# A minibinder for a DUF3617 family protein from Hyphomicrobiales

## The starting design and how it sits

The target is a DUF3617 family protein, and the binder is a 90-residue minibinder. All structures and binding outcomes here were computed; none was measured.

Target sequence: MRRTTLAIALLTFANLPARAAGDFPLASCKGWNGTVVERDGIDTTHATMRGIVTKADLQEYCERDPGGETKQFGGKLTTAQCVANYLRSEGRATMAAQANCKAGTVSYRYGDRQAAKTRFPLGPDGDTSCASGNPPMIEQFKMLCPAAAKRLKVE

Starting binder sequence: MKSKYEPESYDIKLLSKKDGVYDFEVKAKFPEKEKTYKATYDDKNLKLKLVQTKVNGKPSHNEIEYTGPKPFGEAPQKILSEVKKLKKKE

Predicted complex (target, then binder):
């Protein structure tokens, strides 16, 4: 009988989206993600999101250390040194992604000078591998254009 | 435990260089397939166009454009590393 009330509370607690609270997709297997701070125009021809780099983002990256920079992965740095170094170089970076959900396009920038763009669907021979930059843009498109991503089978 | 989405190796071959524009052929070997790319890098504008042209020797087409000094894919990063090596020889 009181199971319904408890389940509602648990579902509400479990429904906080990770993407809204700390996930701006940037990584193509070997990188860090940012933290989303704003989204607008979801499923429209001008869907956007903006993000920042947080210390927590860089802590997660340095702990996972896909580049092998820290001592536990054969590098020279402690985890704290890895975080301090990336905070200095990346801690002020911002990012933005924009999509036209009708046209199936997404593009994003990181900082002042880095950008990429692609168009969906990629097709049966589309490059979803770590060699390309498509993996983070696949996730960005799914966040900005969830209905279009389902229609175009982007997943 | 290698991901099938992670290349095991890259073979990057310079095809031409003129006026700050580099053309490469890139082969990325994965556990179960090989992908071939044509890459055109414009050093003046920091623009890289990467076109998948073959999967296991069969023609394909998938194109991405990148701008900036640290592009977001592993193949673009390897290509820019190769450009840096070529510049050091000059």
């Amino acid at each position: 009988m009181r199971r319904t009330t408890l389940a509602i509370a648990l579902l509400t607690f479990a429904n906080l989206p990770a993407r809204a609270a700390g996930d701006f997709p940037l990584a193509s297997c070997k990188g860090w993600n940012g933290t989303v701070v704003e989204r607008d125009g979801i499923d429209t021809t001008h869907a956007t999101m903006r993000g920042i780099v947080t210390k927590a983002d860089l802590q997660e990256y340095c702990e996972r250390d896909p580049g092998g920079e820290t001592k536990q992965f054969g590098g020279k740095l402690t985890t704290a040194q890895c975080v301090a170094n990336y905070l200095r170089s990346e801690g002020r970076a911002t990012m933005a992604a924009q999509a036209n959900c009708k046209a199936g396009t997404v593009s994003y920038r990181y900082g002042d000078r880095q950008a990429a763009k692609t168009r969906f669907p990629l097709g049966p021979d589309g490059d979803t591998s770590c060699a390309s930059g498509n993996p983070p843009m696949i996730e960005q498109f799914k966040m900005l254009c969830p209905a279009a991503a389902k229609r175009l089978k982007v997943e | 435990m290698k991901s099938k989405y992670e290349p095991e190796s890259y073979d990057i071959k310079l095809l031409s260089k003129k006026d700050g524009v580099y053309d490469f052929e890139v082969k990325a070997k994965f556990p179960e397939k090989e992908k071939t790319y044509k890459a055109t890098y414009d050093d003046k504008n920091l623009k890289l166009k990467l076109v998948q042209t073959k999967v296991n020797g069969k023609p394909s087409h998938n194109e991405i454009e990148y701008t900036g000094p640290k592009p977001f894919g592993e193949a673009p990063q390897k290509i820019l590393s190769e450009v840096k090596k070529l510049k050091k020889k000059e």

The binder lay mainly along the target loop from Asp125 to Gly133. Its N-terminal loop and the start of its helix met Cys130 and Ala131, with backbone hydrogen bonds from Tyr5 and Ala75. On strand 3, Lys35 formed a salt bridge with target Asp127, and Tyr37 hydrogen-bonded to the same residue. Strand 5 ran beside target Ala115 to Lys117, while the loop after it, binder residues 68 to 72, reached Arg113 and Gln114.

## Strand 3, strand 5 and the loop before the helix

Trial 1 combined Y37H + K70M, on strand 3 and in the loop before the helix. It was a poorer predicted binder, so the starting design remained the template. Tyr37 had hydrogen-bonded to target Asp127 and covered Ala131; Lys70 had rested on Gln114. The variant's modelled position was too uncertain to show what replaced these contacts. One inference is that histidine's smaller ring covers less of this surface than tyrosine's.

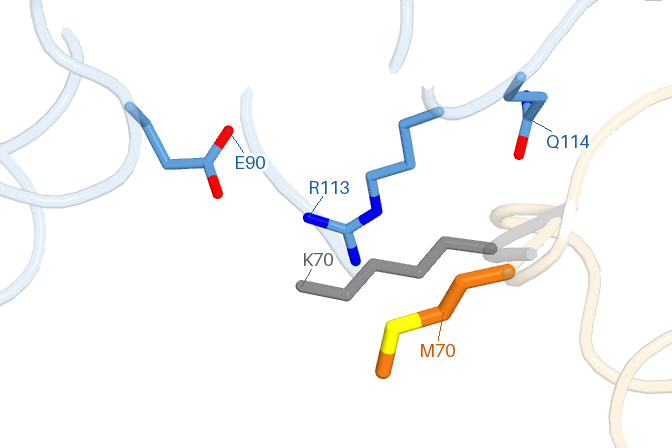
K70M in close-up, with the old side chain gray, the new one orange, and target residues Glu90, Arg113 and Gln114 blue. Dashes in these pictures mark polar contacts in a single prediction; the description keeps to bonds found in a majority of the models.

Trial 2 combined H61Y + N62Y on strand 5 with F72P in the loop. Predicted affinity rose by a large margin, and all three changes entered the template. Asn62 had touched only target Gly126. Tyr62 hydrogen-bonded to Thr118 and Asn134 and lay against Leu122, Asp125, Gly126 and Asp127, probably because its larger aromatic side chain with a hydroxyl can reach more of the pocket. Pro72 exchanged a contact with Gln114 for backbone hydrogen bonds to Ser28, while Tyr61 made only slight contact with Asp125. The trial does not divide the credit among the three.

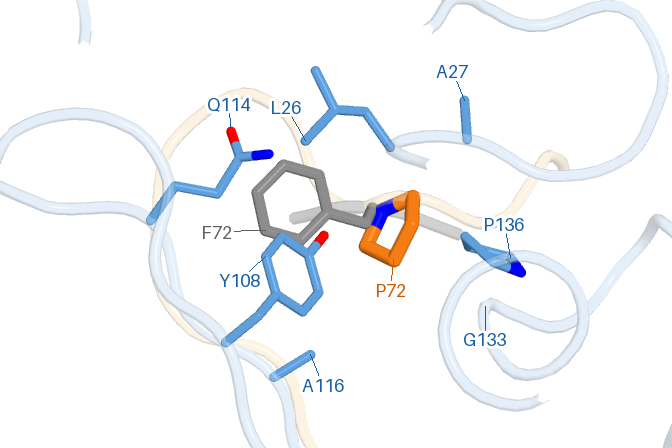
F72P in close-up, near target residues Leu26, Ala27, Tyr108, Gln114, Ala116, Gly133 and Pro136.

## The N-terminal loop and the strand pairing

Trial 3 joined Y5F + E6N in the N-terminal loop to S60F on strand 5. This was computed to be strongly unfavorable, and the template stood. Before the changes, Tyr5 bonded to Cys130 through its backbone, Glu6 lay against Cys130, and Ser60 hydrogen-bonded to Asp125. No dependable placement emerged for the variant. Phenylalanine at 60 has no hydroxyl with which to keep the Asp125 bond, which may have contributed.

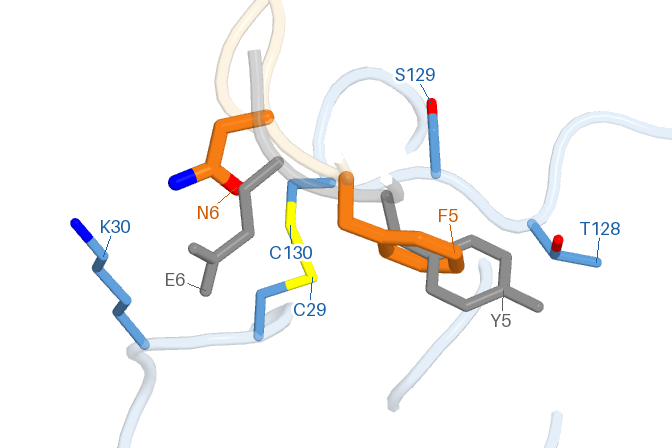
Y5F and E6N in close-up, with target residues Cys29, Lys30, Thr128, Ser129 and Cys130.

Trial 4 tested Y10H on strand 1 with Y62D + Y66F on strand 5. The combination was predicted to bind much worse, and none of it was kept. Tyr10 had covered Ala131, Tyr62 had filled its pocket, and Tyr66 had hydrogen-bonded to the backbone of Gly133. The new contacts could not be read reliably. A likely problem is charge: Asp62 would put an acid near the target's own Asp125 and Asp127.

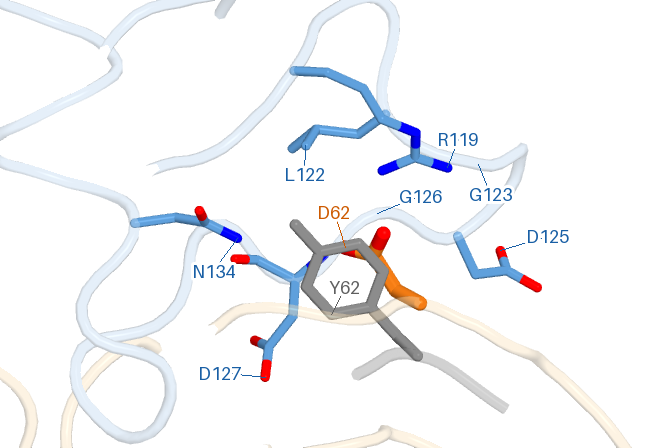
Y62D in close-up, with target residues Arg119, Leu122, Gly123, Asp125, Gly126, Asp127 and Asn134.

Trial 5 placed Y5W, Y10F and Y66L together. The set was predicted to be harmful, so the template did not change. Trp5 kept the backbone bond to Cys130, but Phe10 no longer held steadily to Ala131. Leu66 rested on Ala116 and lost the hydrogen bond to Gly133, presumably because leucine has no polar group to make it. Pro72 also lost its bonds to Ser28.

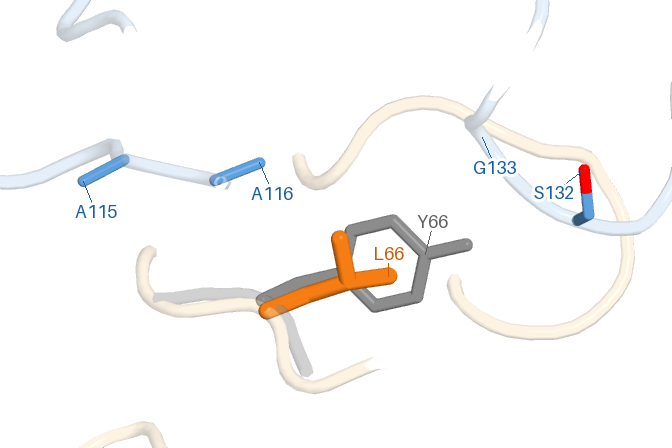
Y66L in close-up, with target residues Ala115, Ala116, Ser132 and Gly133.

## The loop and the first turn of the helix

Trial 6 brought together T67V, K70R and E74I. Predicted affinity fell, and the template was retained. The contacts do not explain why: Val67 kept its backbone bond to Ala115, Arg70 kept the salt bridge to Glu90 that Lys70 had formed in the template and added contact with Trp32, and Ile74 kept its backbone bonds to Cys130 and Ala131 while also reaching Cys29.

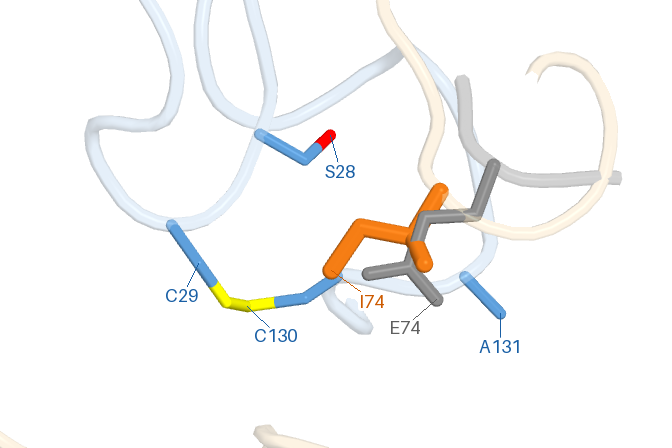
E74I in close-up, with target residues Ser28, Cys29, Cys130 and Ala131.

Trial 7 combined F30H on strand 2, K35R on strand 3 and E74R on the helix. It was a far poorer predicted binder and was set aside. Phe30 had rested on Ser129, Lys35 had paired with Asp127, and Glu74 had met Cys130 and Ala131. The model gave no trustworthy view of the replacements. Arg35 preserves the positive charge, so the reversal from acid to base at 74 is a more plausible culprit, though it was not tested alone.

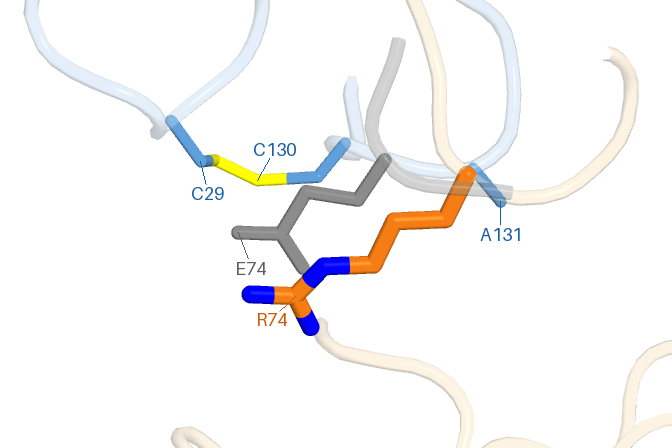
E74R in close-up, with target residues Cys29, Cys130 and Ala131.

Trial 8 paired P69E in the loop with E74D on the helix. The pair was predicted to be very harmful, leaving the template as it was. Glu69 gained a salt bridge to target Arg113, where Pro69 had made only slight contact. Asp74, however, kept its backbone bond to Cys130 but not the one to Ala131, and Glu6, Tyr10 and Tyr37 lost contacts too. The new charge pair evidently did not offset those losses in the prediction.

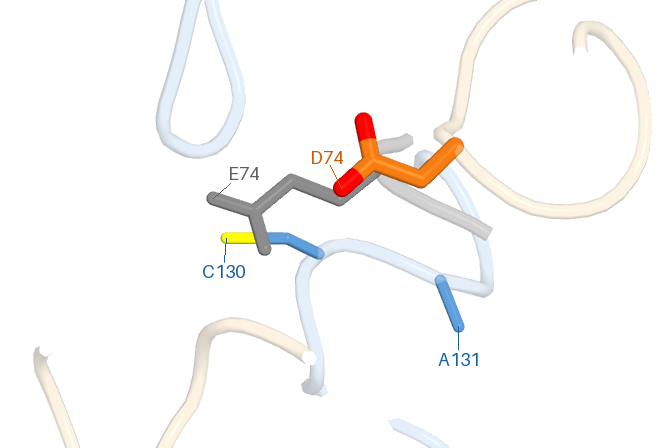
E74D in close-up, with target residues Cys130 and Ala131.

Trial 9 tried E6D + A75I, one change at each end of the contact with the Cys130 loop. Binding was computed to be much less favorable, and neither change was adopted. Glu6 had lain against Cys130, and Ala75 had sat close to Ala131 with a backbone bond. With no firm pose for the variant, the cause stays open; isoleucine's extra bulk beside Ala131 is one possibility.

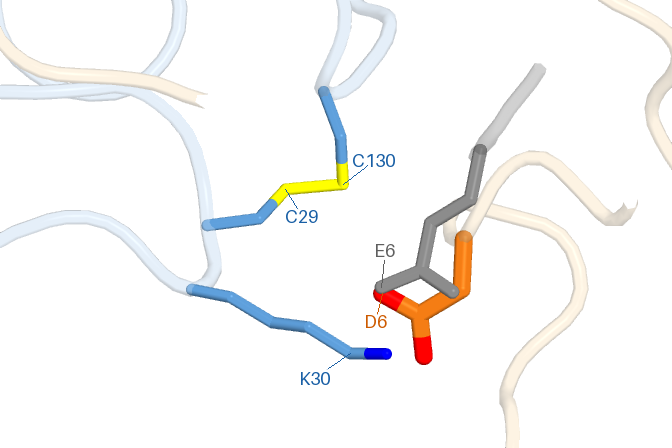
E6D in close-up, with target residues Cys29, Lys30 and Cys130.

Trial 10 combined Y5N + K70R. It was predicted to bind better, and both changes joined the template. Asn5 kept the backbone bond to Cys130 and added contact with Ser129. Arg70 held the salt bridge to Glu90 and the backbone bond to Gln114, as expected when one positive side chain replaces another. Which change helped more is unknown.

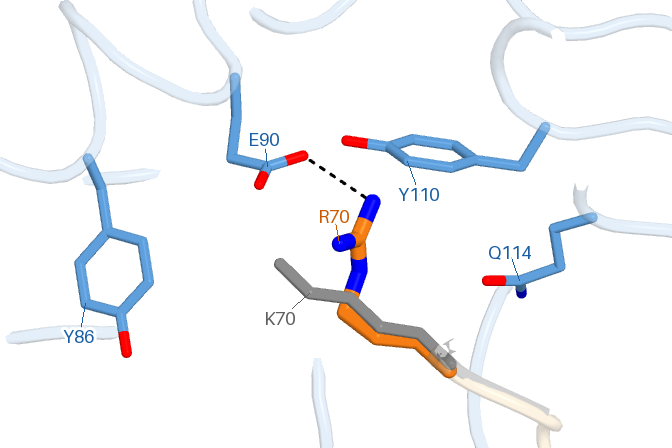
K70R in close-up, with target residues Tyr86, Glu90, Tyr110 and Gln114.

## Strand 1, strand 3 and the helix start

Trial 11 introduced K17Q on strand 1 and P76G in the helix. The result was a better predicted binder, and both changes were carried forward. The contacts offer little explanation: residue 17 had no steady target contact before or after, and residue 76 only grazed Ala131 in either form. Tyr37 regained contact with Asp127, but neither change can be credited with that.

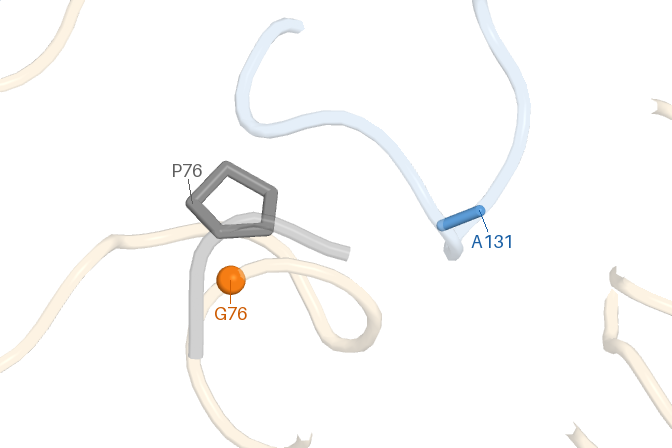
P76G in close-up, with target residue Ala131.

Trial 12 grouped Y37R with Y66F + T67Q. Predicted affinity dropped sharply, and the template was unchanged. Tyr37 had contacted Asp127 and Ala131, Tyr66 had bonded to the Gly133 backbone, and Thr67 had paired with Ala115 through its backbone. Where the new side chains would settle could not be determined. Phe66 lacks the hydroxyl that could preserve the Gly133 bond, a probable part of the loss.

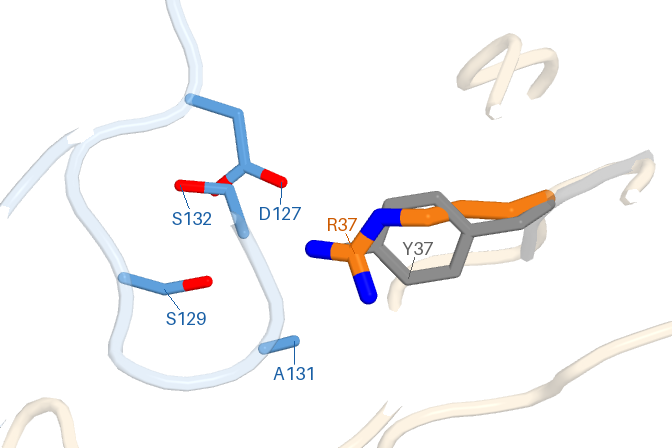
Y37R in close-up, with the variant laid onto the earlier design's pose and target residues Asp127, Ser129, Ala131 and Ser132 shown.

## Residue 70 and the helix face

Trial 13 joined R70F to A75L. The outcome was predicted to be severely harmful, so Arg70 and Ala75 stayed. Leu75 retained both the contact and the backbone bond to Ala131. Phe70 kept its backbone bond to Gln114 but lost the salt bridge to Glu90, which an uncharged ring cannot form; that is the likeliest visible reason.

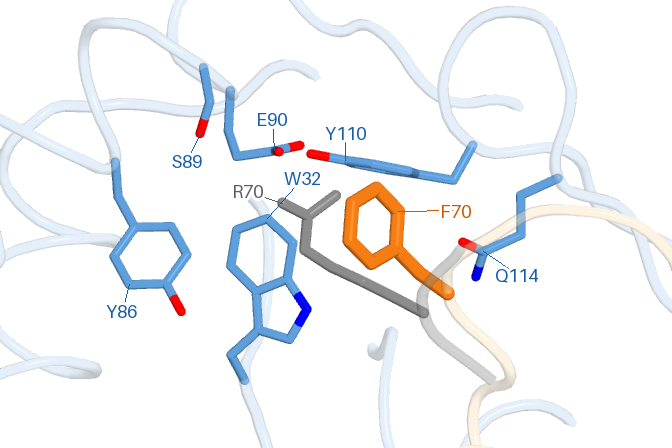
R70F in close-up, with target residues Trp32, Tyr86, Ser89, Glu90, Tyr110 and Gln114.

Trial 14 paired Y61D on strand 5 with Q77Y on the helix. The variant was predicted to bind far worse and was not taken up. Tyr77 gained contact with target Pro66, whereas Gln77 had only brushed Ala27. Asp61 still lay near Asp125, where two negative charges may repel, and Ser60 lost its hydrogen bond to that same aspartate.

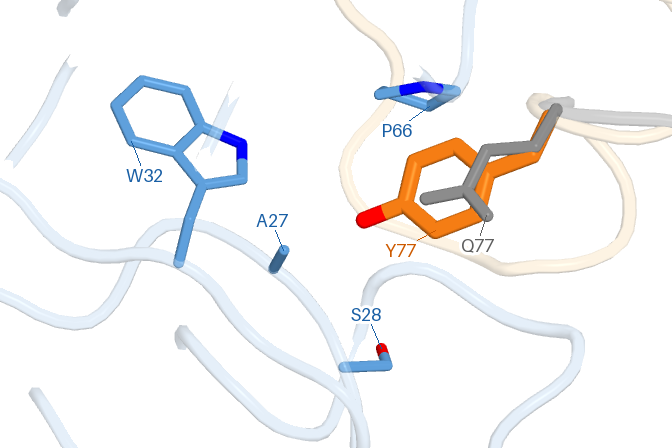
Q77Y in close-up, with the old binder laid onto the new pose and target residues Ala27, Ser28, Trp32 and Pro66 shown.

## Return to the N-terminal loop and strand 5

Trial 15 combined E6D with A28M on strand 2. It was computed to be unfavorable, and the template held. Asp6 made only faint contact with Cys29 and Cys130, plausibly because its side chain is shorter than glutamate's. Asn5 also lost a hydrogen bond to the Thr128 backbone. Met28 touched Ala131 no more firmly than Ala28 had.

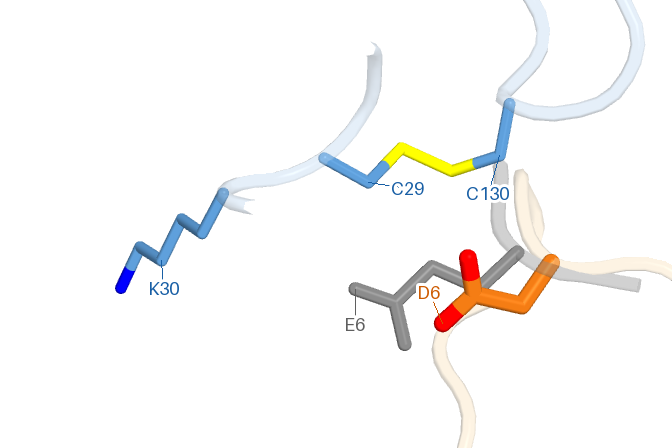
E6D in close-up, with target residues Cys29, Lys30 and Cys130.

Trial 16 put Y66F together with R70F. The pair made a poorer predicted binder, and the template kept Tyr66 and Arg70. Phe70 settled against target Trp32, Tyr86, Glu90 and Tyr110, but the salt bridge was gone. Phe66 moved to Gln114 and lost the Gly133 hydrogen bond. Added aromatic contact apparently did not make up for the lost polar ones.

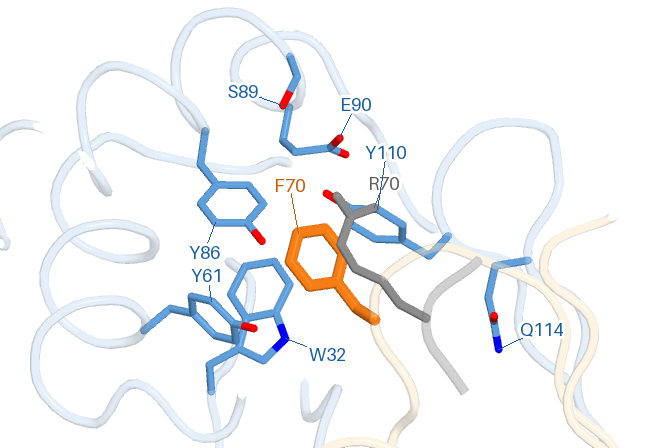
R70F in close-up, with target residues Trp32, Tyr61, Tyr86, Ser89, Glu90, Tyr110 and Gln114.

Trial 17 changed two neighbors, N5L + E6M. Predicted affinity declined, and neither was accepted. Leu5 kept its contact with Ser129 and its backbone bond to Cys130, and Met6 still covered Cys130. What disappeared was Asn5's side-chain hydrogen bond to the Thr128 backbone, which leucine cannot make and which may account for the decline.

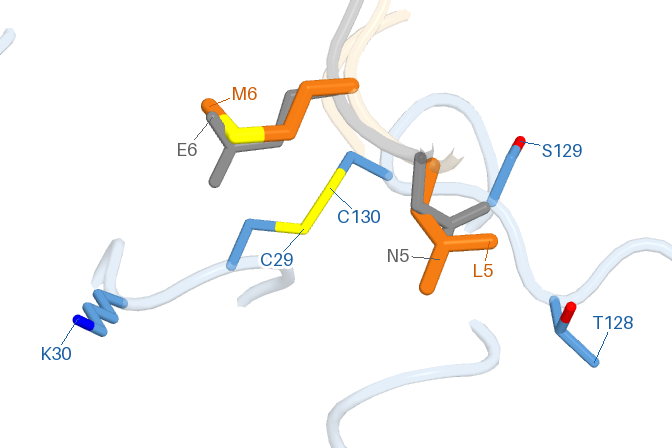
N5L and E6M in close-up, with target residues Cys29, Lys30, Thr128, Ser129 and Cys130.

Trial 18 combined L46Q on strand 4, P59K on strand 5 and Q77A on the helix. It was predicted to be essentially harmless, with no clear gain, so the template was kept. Gln46 replaced Leu46's contact with Arg113 by a hydrogen bond, Lys59 touched nothing steadily, and Ala77 gave up a slight contact with Ala27. These small exchanges fit a neutral result.

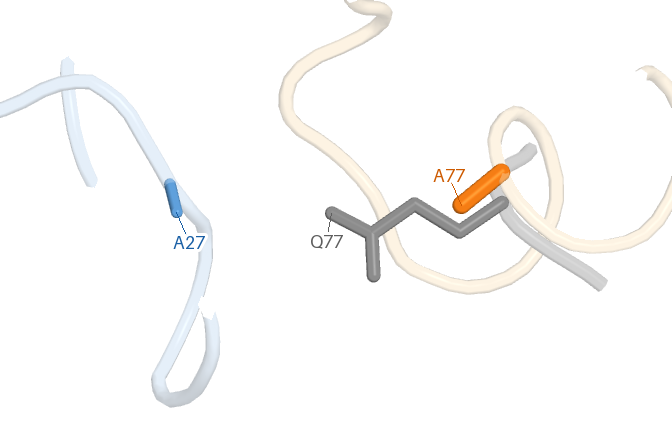
Q77A in close-up, with target residue Ala27.

## The complete interface

The best design overall was the template set in trial 11. It differs from the start by Y5N, K17Q, H61Y, N62Y, K70R, F72P and P76G, and is predicted to bind far better.

Final binder sequence: MKSKNEPESYDIKLLSQKDGVYDFEVKAKFPEKEKTYKATYDDKNLKLKLVQTKVNGKPSYYEIEYTGPRPPGEAGQKILSEVKKLKKKE

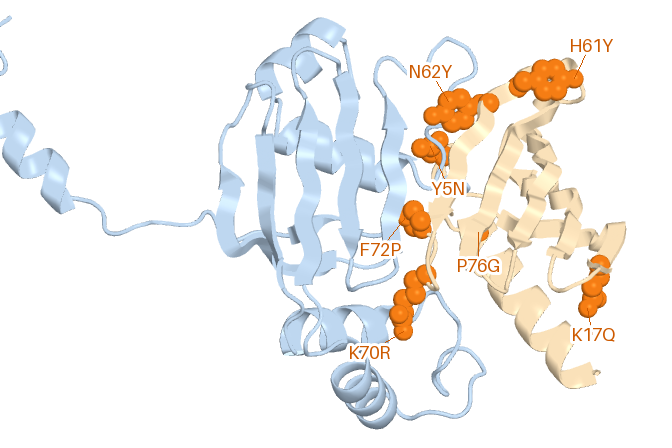
The whole final complex, with the target pale blue, the binder pale orange, and side chains that differ from the start shown as orange spheres.

## What this target wants from a binder

The predictions favor a binder that follows the target's Asp125 to Gly133 loop with many polar and backbone contacts. Position 62 suits a large aromatic side chain with a hydroxyl, and acids at 61 or 62, close to target Asp125 and Asp127, are best avoided. Tyrosine also looks preferable at 37 and 66: every replacement tried there came in a losing combination, and at 66 both phenylalanine and leucine lost the Gly133 bond wherever the contacts could be read.

Position 70 calls for a positive charge facing Glu90. Both lysine and arginine supplied it, whereas phenylalanine lost it in two trials. Asparagine at 5 and glutamate at 6 fit the approach to Thr128 and Cys130. Glutamate at 74 and small alanine at 75 are the safer choices at the helix start, though their replacements were never tested alone. Proline at 72 came in with a large predicted gain it shared with two tyrosines, so its own share is uncertain. The benefit that arrived with K17Q + P76G remains unexplained, and is better treated as a lead than as a rule.